A tryptophan stands out on the helical surface of the target, an HTH cro/C1-type domain-containing protein, in a site that mixes aromatic, aliphatic and charged side chains. A 73-residue minibinder meets this surface mainly with its second and third helices.

Target sequence: MTYTIELLNMVKAKYDLASDYQLSKKLGVSTSRVSNWMKEKSSMDWDMAFQVADLLGMDDQKVVYGLLEDKYENPRLINVLSEGRTA

Starting binder sequence: SPSPEEKEYLKELKKFLKVVRKIVKKGKASDEELLALFISFVKALDAALKYSRKAAVAVLNFHDEFMEYLDNN

Modelled complex:
């Protein structure tokens, strides 16, 4: 489960939203955008990340760094990130 | 006058873009250069997040696009 899905489920829980349709209305985006996020076909965009941070009362840094792991698929960068953390 | 946050953001952004330009000039990135790129990106992002969300979005989007460039080259 991606961090994107975790955040979206937190929004649904906080605002008592019963469906992805209601979530799409809450976020002001199309139902297809929400569907793609929930199916792990894409990650939440950075502008939406800040809206979600506001809705959840979360620090911008926590949301942004969590989502960076969803968006990184470059094998060279993933290897460098692992080494940088240990160096 | 620019705020301390804006000054710090511009300083770190310049460092990040300098690393980017060095990699573009070579046409590829070594593992050491990828590490330098990531470190400078995180410093620019941290500064951007303290300055403005618009700056943070710009840094994040640029980095996403540059990673795609590196993956395709």
């Amino acid at each position: 489960m991606t961090y994107t899905i975790e955040l979206l489920n937190m929004v649904k829980a906080k605002y008592d939203l019963a469906s992805d349709y209601q979530l799409s209305k809450k976020l002001g985006v199309s139902t297809s955008r929400v569907s793609n996020w929930m199916k792990e076909k894409s990650s939440m965009d950075w502008d939406m990340a800040f809206q979600v941070a506001d809705l959840l009362g979360m620090d911008d840094q926590k949301v942004v760094y969590g989502l960076l792991e969803d968006k990184y698929e470059n094998p060279r960068l993933i290897n460098v990130l692992s080494e940088g953390r240990t160096a | 006058s620019p705020s301390p946050e804006e000054k710090e953001y511009l300083k770190e952004l310049k460092k990040f873009l300098k690393v980017v330009r060095k990699i573009v000039k070579k046409g590829k990135a070594s593992d050491e250069e990828l590490l330098a790129l990531f470190i400078s990106f995180v410093k620019a992002l941290d500064a951007a997040l303290k300055y403005s969300r618009k700056a943070a979005v710009a840094v994040l989007n640029f980095h996403d696009e540059f990673m795609e460039y590196l993956d395709n080259n």

All structures and outcomes here are computed predictions, untested by experiment. Each round mutates the binder and compares the variant with the incumbent, the best design so far.

Problem: What does R53->F, in the binder's third helix, do?

Solution: Predicted binding is greatly reduced, and the start remains the incumbent. R53 lies against target F50 and forms salt bridges with target D54 and D60. Phenylalanine cannot pair with these acids, which may be why the variant has no reliable placement on the target.

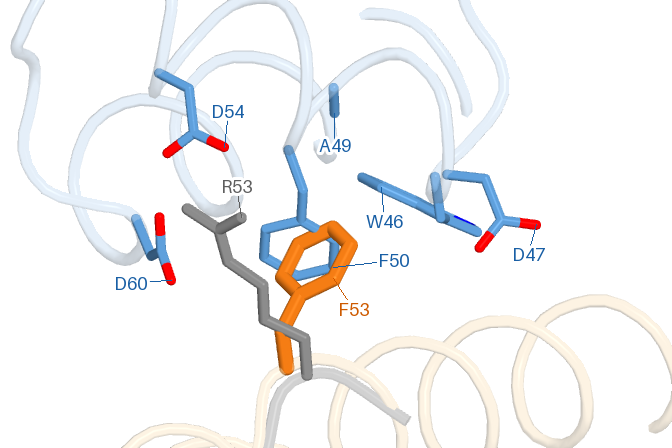
R53->F is overlaid on the earlier pose, with the old side chain gray, the new one orange, and target residues including F50, D54 and D60 blue. Here and below, any dashes link polar atoms that lie close in one sampled model; the description keeps to bonds found in a majority of the models.

Problem: How does A56->W, a turn further along, fare?

Solution: The predicted effect is strongly negative, so it is dropped. The small A56 rests on target F50, and with tryptophan the docking becomes uncertain. There is probably too little room for a double ring.

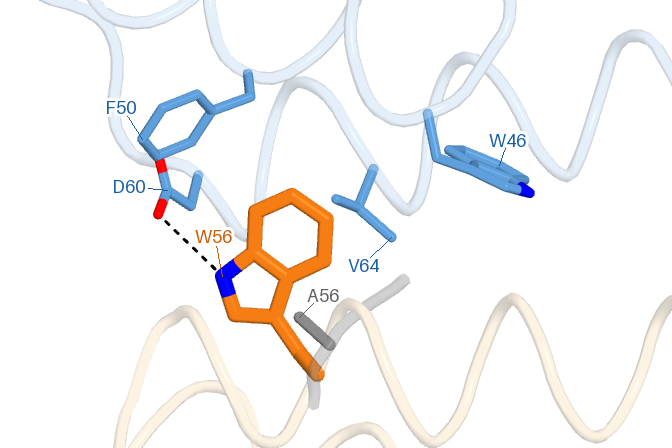
A56->W is shown with target W46, F50, D60 and V64.

Problem: What follows from L35->I in the second helix?

Solution: Predicted binding is essentially unchanged, and leucine stays. L35 contacts target V80, whereas isoleucine only grazes it, suggesting that this contact contributes little.

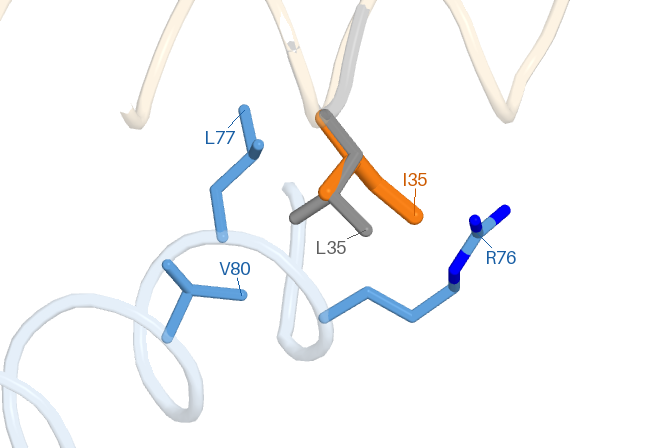
L35->I appears near target R76, L77 and V80, with the old binder overlaid on the new pose.

Problem: How does R53->H compare with the incumbent?

Solution: By the model, this variant is far less likely to bind, and it is set aside. No dependable pose emerges. Histidine is shorter than arginine and mostly neutral, so it is probably a poor partner for target D54 and D60.

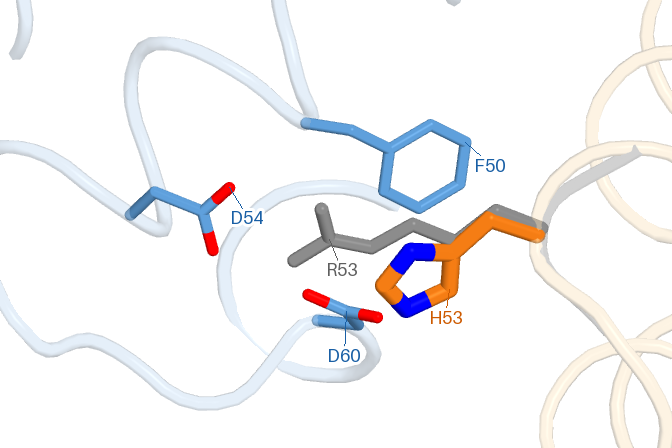
R53->H is superimposed on the earlier pose beside target F50, D54 and D60.

Problem: What happens with K50->R, late in the second helix?

Solution: Predicted binding is greatly improved, and the variant becomes the incumbent. K50 has no steady partner, and arginine only brushes target Q61, so the local contact hardly explains the gain. Elsewhere, binder F38 and V42 gain target V80, and binder L49 gains target V64. Binder L35, V57 and H63 lose packing against target V80, W46 and Y72, respectively. A small resettling of the helices may be responsible.

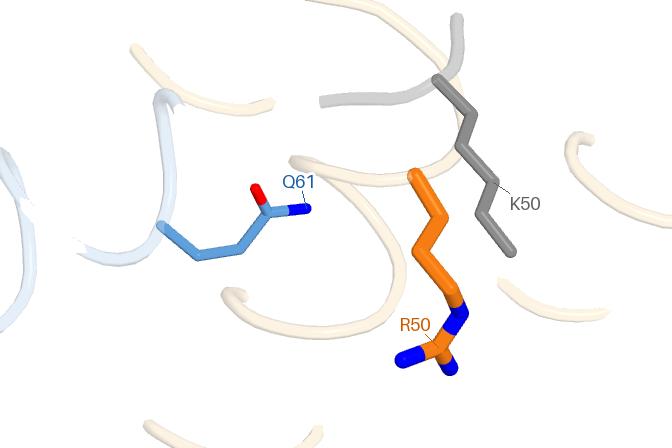
K50->R is shown beside target Q61.

Problem: With R50 in place, what does the neighbouring mutation L49->M do?

Solution: It is predicted to impair binding and is not kept. L49 touches target F50, Q61, V64 and Y65, and methionine trades F50 for D60. Binder V57 regains target W46, but binder F38, I39 and V42 all lose target V80. The longer side chain may disturb how the second helix sits.

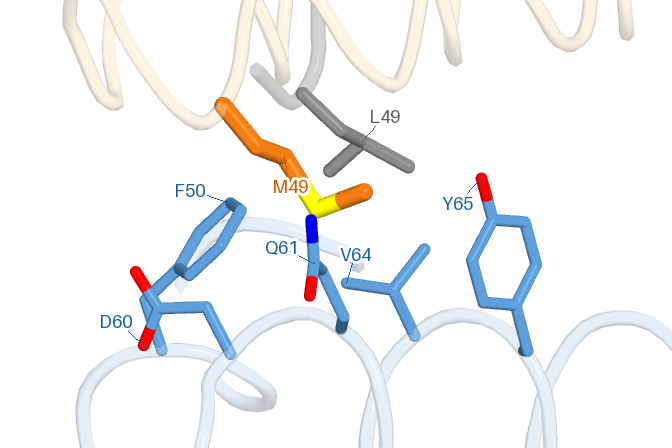
L49->M is drawn among target F50, D60, Q61, V64 and Y65.

Problem: What is the effect of Y51->A in the second helix?

Solution: Predicted affinity is about the same, and the incumbent stands. Neither residue makes steady contact with the target, so the ring seems to add little to the interface.

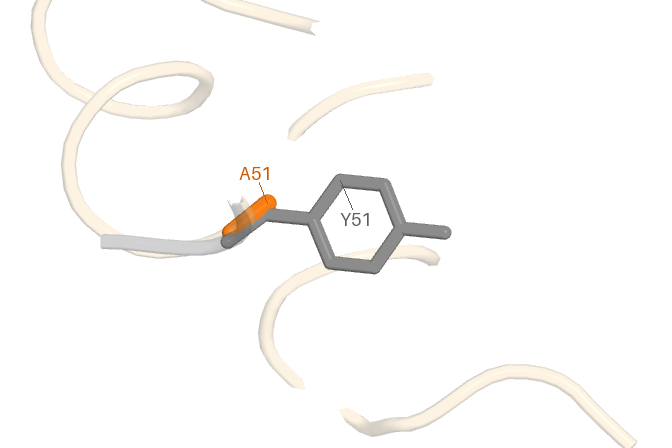
Y51->A is shown with no target residue close enough to draw.

Problem: How does F38->Y, also in the second helix, turn out?

Solution: The predicted effect is neutral, and phenylalanine stays. F38 nestles among target Y72, L77, V80 and L81, while tyrosine, with its added hydroxyl, meets target I78 instead. Binder I39 and V42 lose target V80, and binder L49 loses target V64. Third-helix gains may compensate: V57 reaches target W46, H63 lies against target Y72, and D64 hydrogen-bonds to that tyrosine.

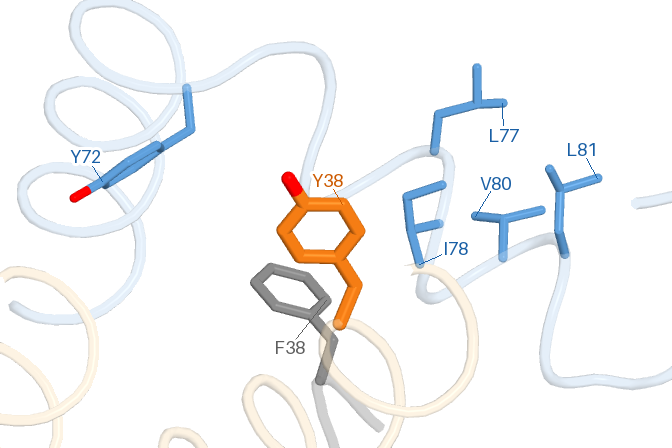
F38->Y appears with target Y72, L77, I78, V80 and L81.

Problem: What comes of R53->E in the third helix?

Solution: Predicted affinity is far lower, so arginine is retained. The variant cannot be placed with confidence. Glutamate brings a negative charge to the position that bridges target D54 and D60, plausibly turning attraction into repulsion.

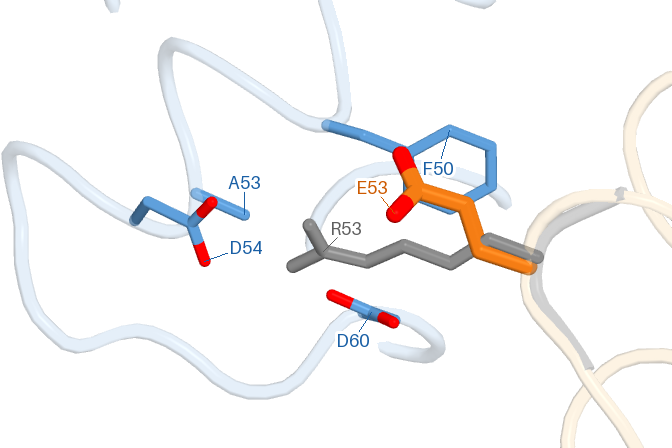
R53->E is overlaid on the earlier pose near target F50, A53, D54 and D60.

Problem: What if V42->N in the second helix accompanies R53->M in the third?

Solution: The pair is predicted to impair binding severely, and neither is kept. The binder adopts a different pose in which neither new residue has a steady partner. V42's hydrophobic contact with target V80 is gone, as are R53's contacts with target F50, D54 and D60. Losing arginine fits the earlier rounds, but the share of each mutation is unknown.

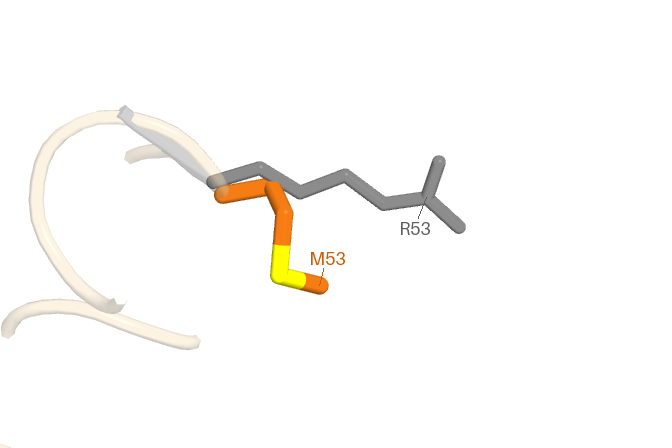
R53->M is shown with the old binder overlaid on the new pose and no target residue near enough to draw.

Problem: How do L45->F and L49->Q, a turn apart in the second helix, fare together?

Solution: Predicted binding is improved, and both pass into the new incumbent. F45 keeps leucine's contacts with target V64 and Y65 and adds Q61. Q49 gives up leucine's packing and only skims target D60 and Q61. Binder V42 gains target L81, binder D46 gains a hydrogen bond to target Q61, and binder L60 trades target L68 for F50. The ring may fill the space better, though this round alone cannot separate the mutations.

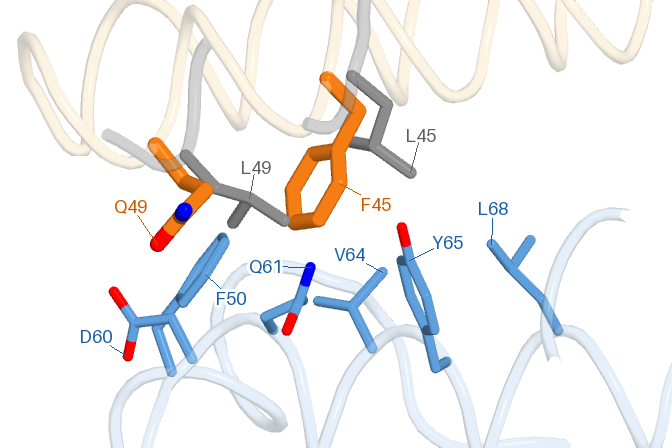
L45->F and L49->Q are drawn with target F50, D60, Q61, V64, Y65 and L68.

Problem: What does D46->N, next to binder F45, change?

Solution: The predicted effect is negative, and aspartate stays. Both residues hydrogen-bond to target Q61 and Y65, so the contacts do not explain the difference. A charged carboxylate may simply accept stronger hydrogen bonds than a neutral amide.

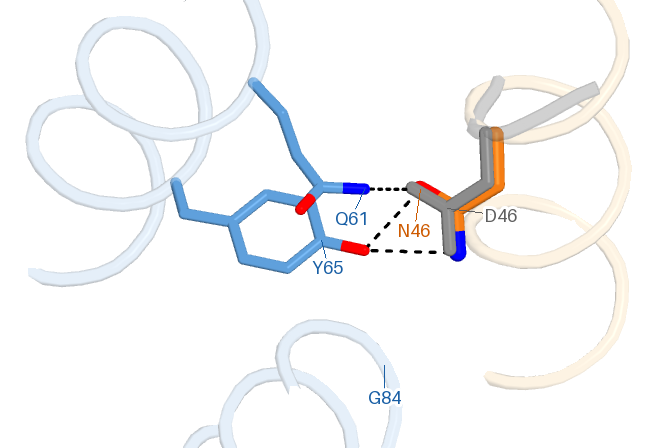
D46->N is shown with target Q61, Y65 and G84.

Problem: What results from combining F41->I in the second helix with V57->W in the third?

Solution: The model makes this variant much less likely to bind, and it is discarded. In the incumbent, F41 contacts target L68 and V57 contacts target F50, but the variant has no trustworthy pose. Isoleucine could leave a gap and tryptophan could crowd the interface, though neither is tested alone.

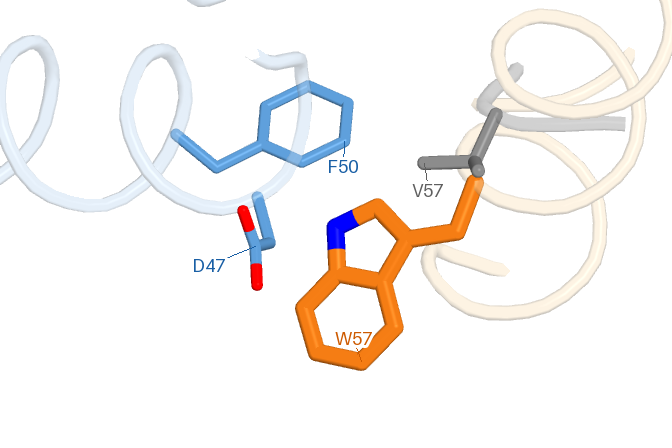
V57->W appears beside target D47 and F50.

Problem: Does L13->K, in the first helix, make a difference?

Solution: Predicted binding is about unchanged, and the incumbent remains. Neither side chain steadily engages the target. Binder V42 loses its contact with target L81, apparently at little cost.

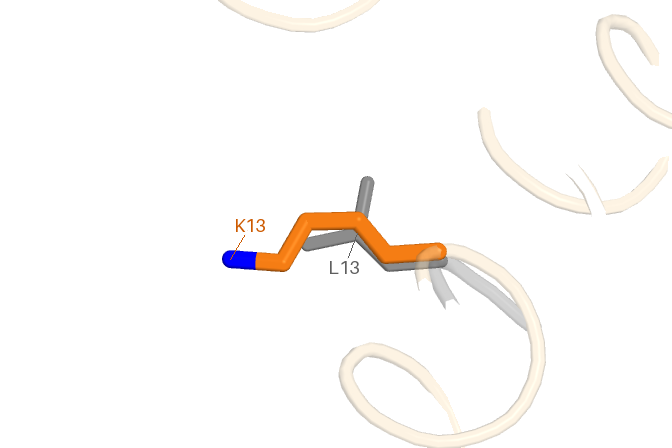
L13->K is shown with no target residue within drawing range.

Problem: What happens when F45->L restores the starting residue while binder Q49 remains?

Solution: Predicted binding is sharply reduced, so F45 is kept. The ring spans target Q61, V64 and Y65, whereas leucine reaches only Y65. Binder V42 also loses target Y65, and closer contact between binder Q49 and target Q61 does not make up for the losses. This isolates the value of phenylalanine here, probably its broader packing surface.

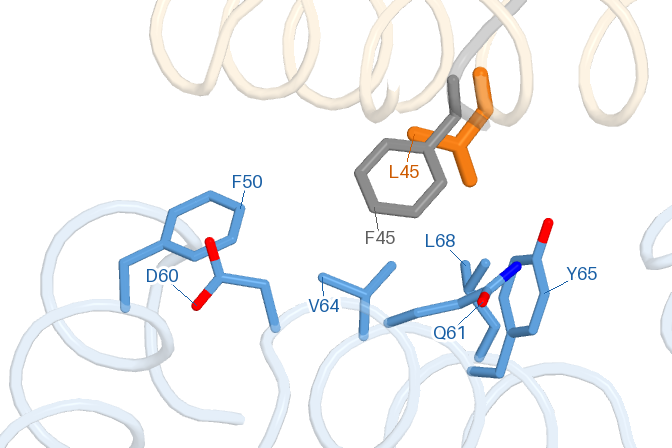
F45->L is drawn among target residues including Q61, V64 and Y65.

Problem: What happens when Q49->L restores the starting residue while binder F45 remains?

Solution: Predicted affinity is roughly level, and Q49 stays. Leucine settles against target F50, D60 and Q61, where glutamine makes only glancing contact with the latter two. However, binder V42 loses target L81 and binder F45 loses target Q61. Together, the two reversals point to F45 as the source of the pair's advantage.

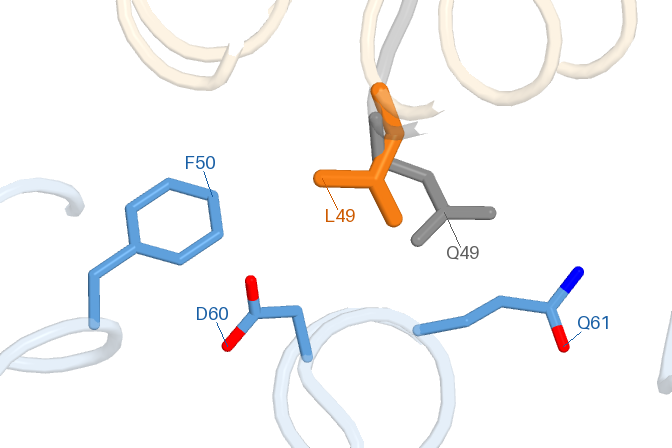
Q49->L is shown near target F50, D60 and Q61.

Problem: How does L35->W, early in the second helix, fare?

Solution: Predicted affinity is much lower, and leucine is retained. In the incumbent, L35 lies against target R76. Tryptophan also reaches target L77 and V80, but the pose shifts, binder E32 loses its salt bridge to target R76, and binder V42 loses target V80. Since the leucine-sized isoleucine is tolerated in the starting design, excess bulk is the likely cause.

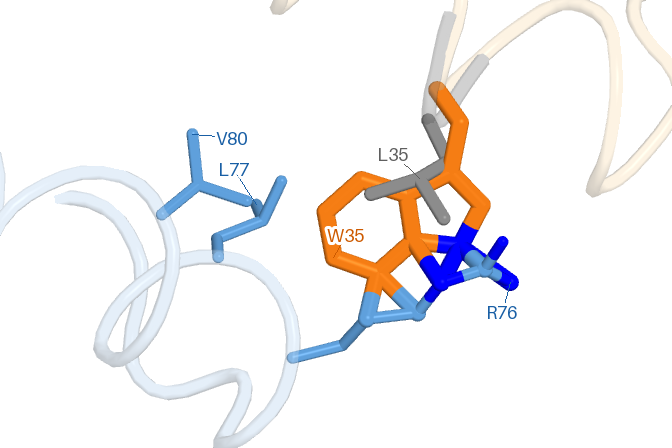
L35->W appears with target R76, L77 and V80.

The best design of the series carries L45->F, L49->Q and K50->R. By the model, it is far more likely to bind than the start, and its interface is confidently predicted.

Final binder sequence: SPSPEEKEYLKELKKFLKVVRKIVKKGKASDEELLALFISFVKAFDAAQRYSRKAAVAVLNFHDEFMEYLDNN

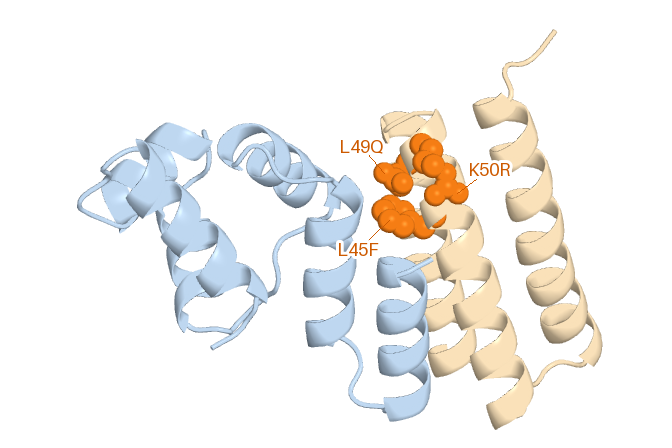
The whole final complex shows the target in pale blue and the binder in pale orange, with side chains that differ from the start as orange spheres.

On the binder's third helix, the predictions favor arginine at 53, lying against target F50 and pairing with target D54 and D60. Phenylalanine, histidine and glutamate there all greatly reduce predicted binding. Compact A56 and V57 also meet target F50, while binder L60 covers target W46, F50 and V64. Further along, binder H63 touches target Y72, and binder D64 hydrogen-bonds to target W46 and pairs with target K71.

On the second helix, they favor phenylalanine over leucine at 45, against target Q61, V64 and Y65, and aspartate over asparagine at 46. Arginine is preferred to lysine at 50, for unclear reasons. Hydrophobic F38, I39 and V42 gather around target V80, binder F41 meets target L68, and binder E32 and L35 engage target R76. Position 38 tolerates tyrosine, and 49 accepts glutamine or leucine alongside F45, although methionine lowers predicted affinity alongside L45.

Above all, the predictions favor preserving the charges at binder positions 46 and 53 and avoiding tryptophan at 35 and 56, where extra bulk appears to unseat the binder.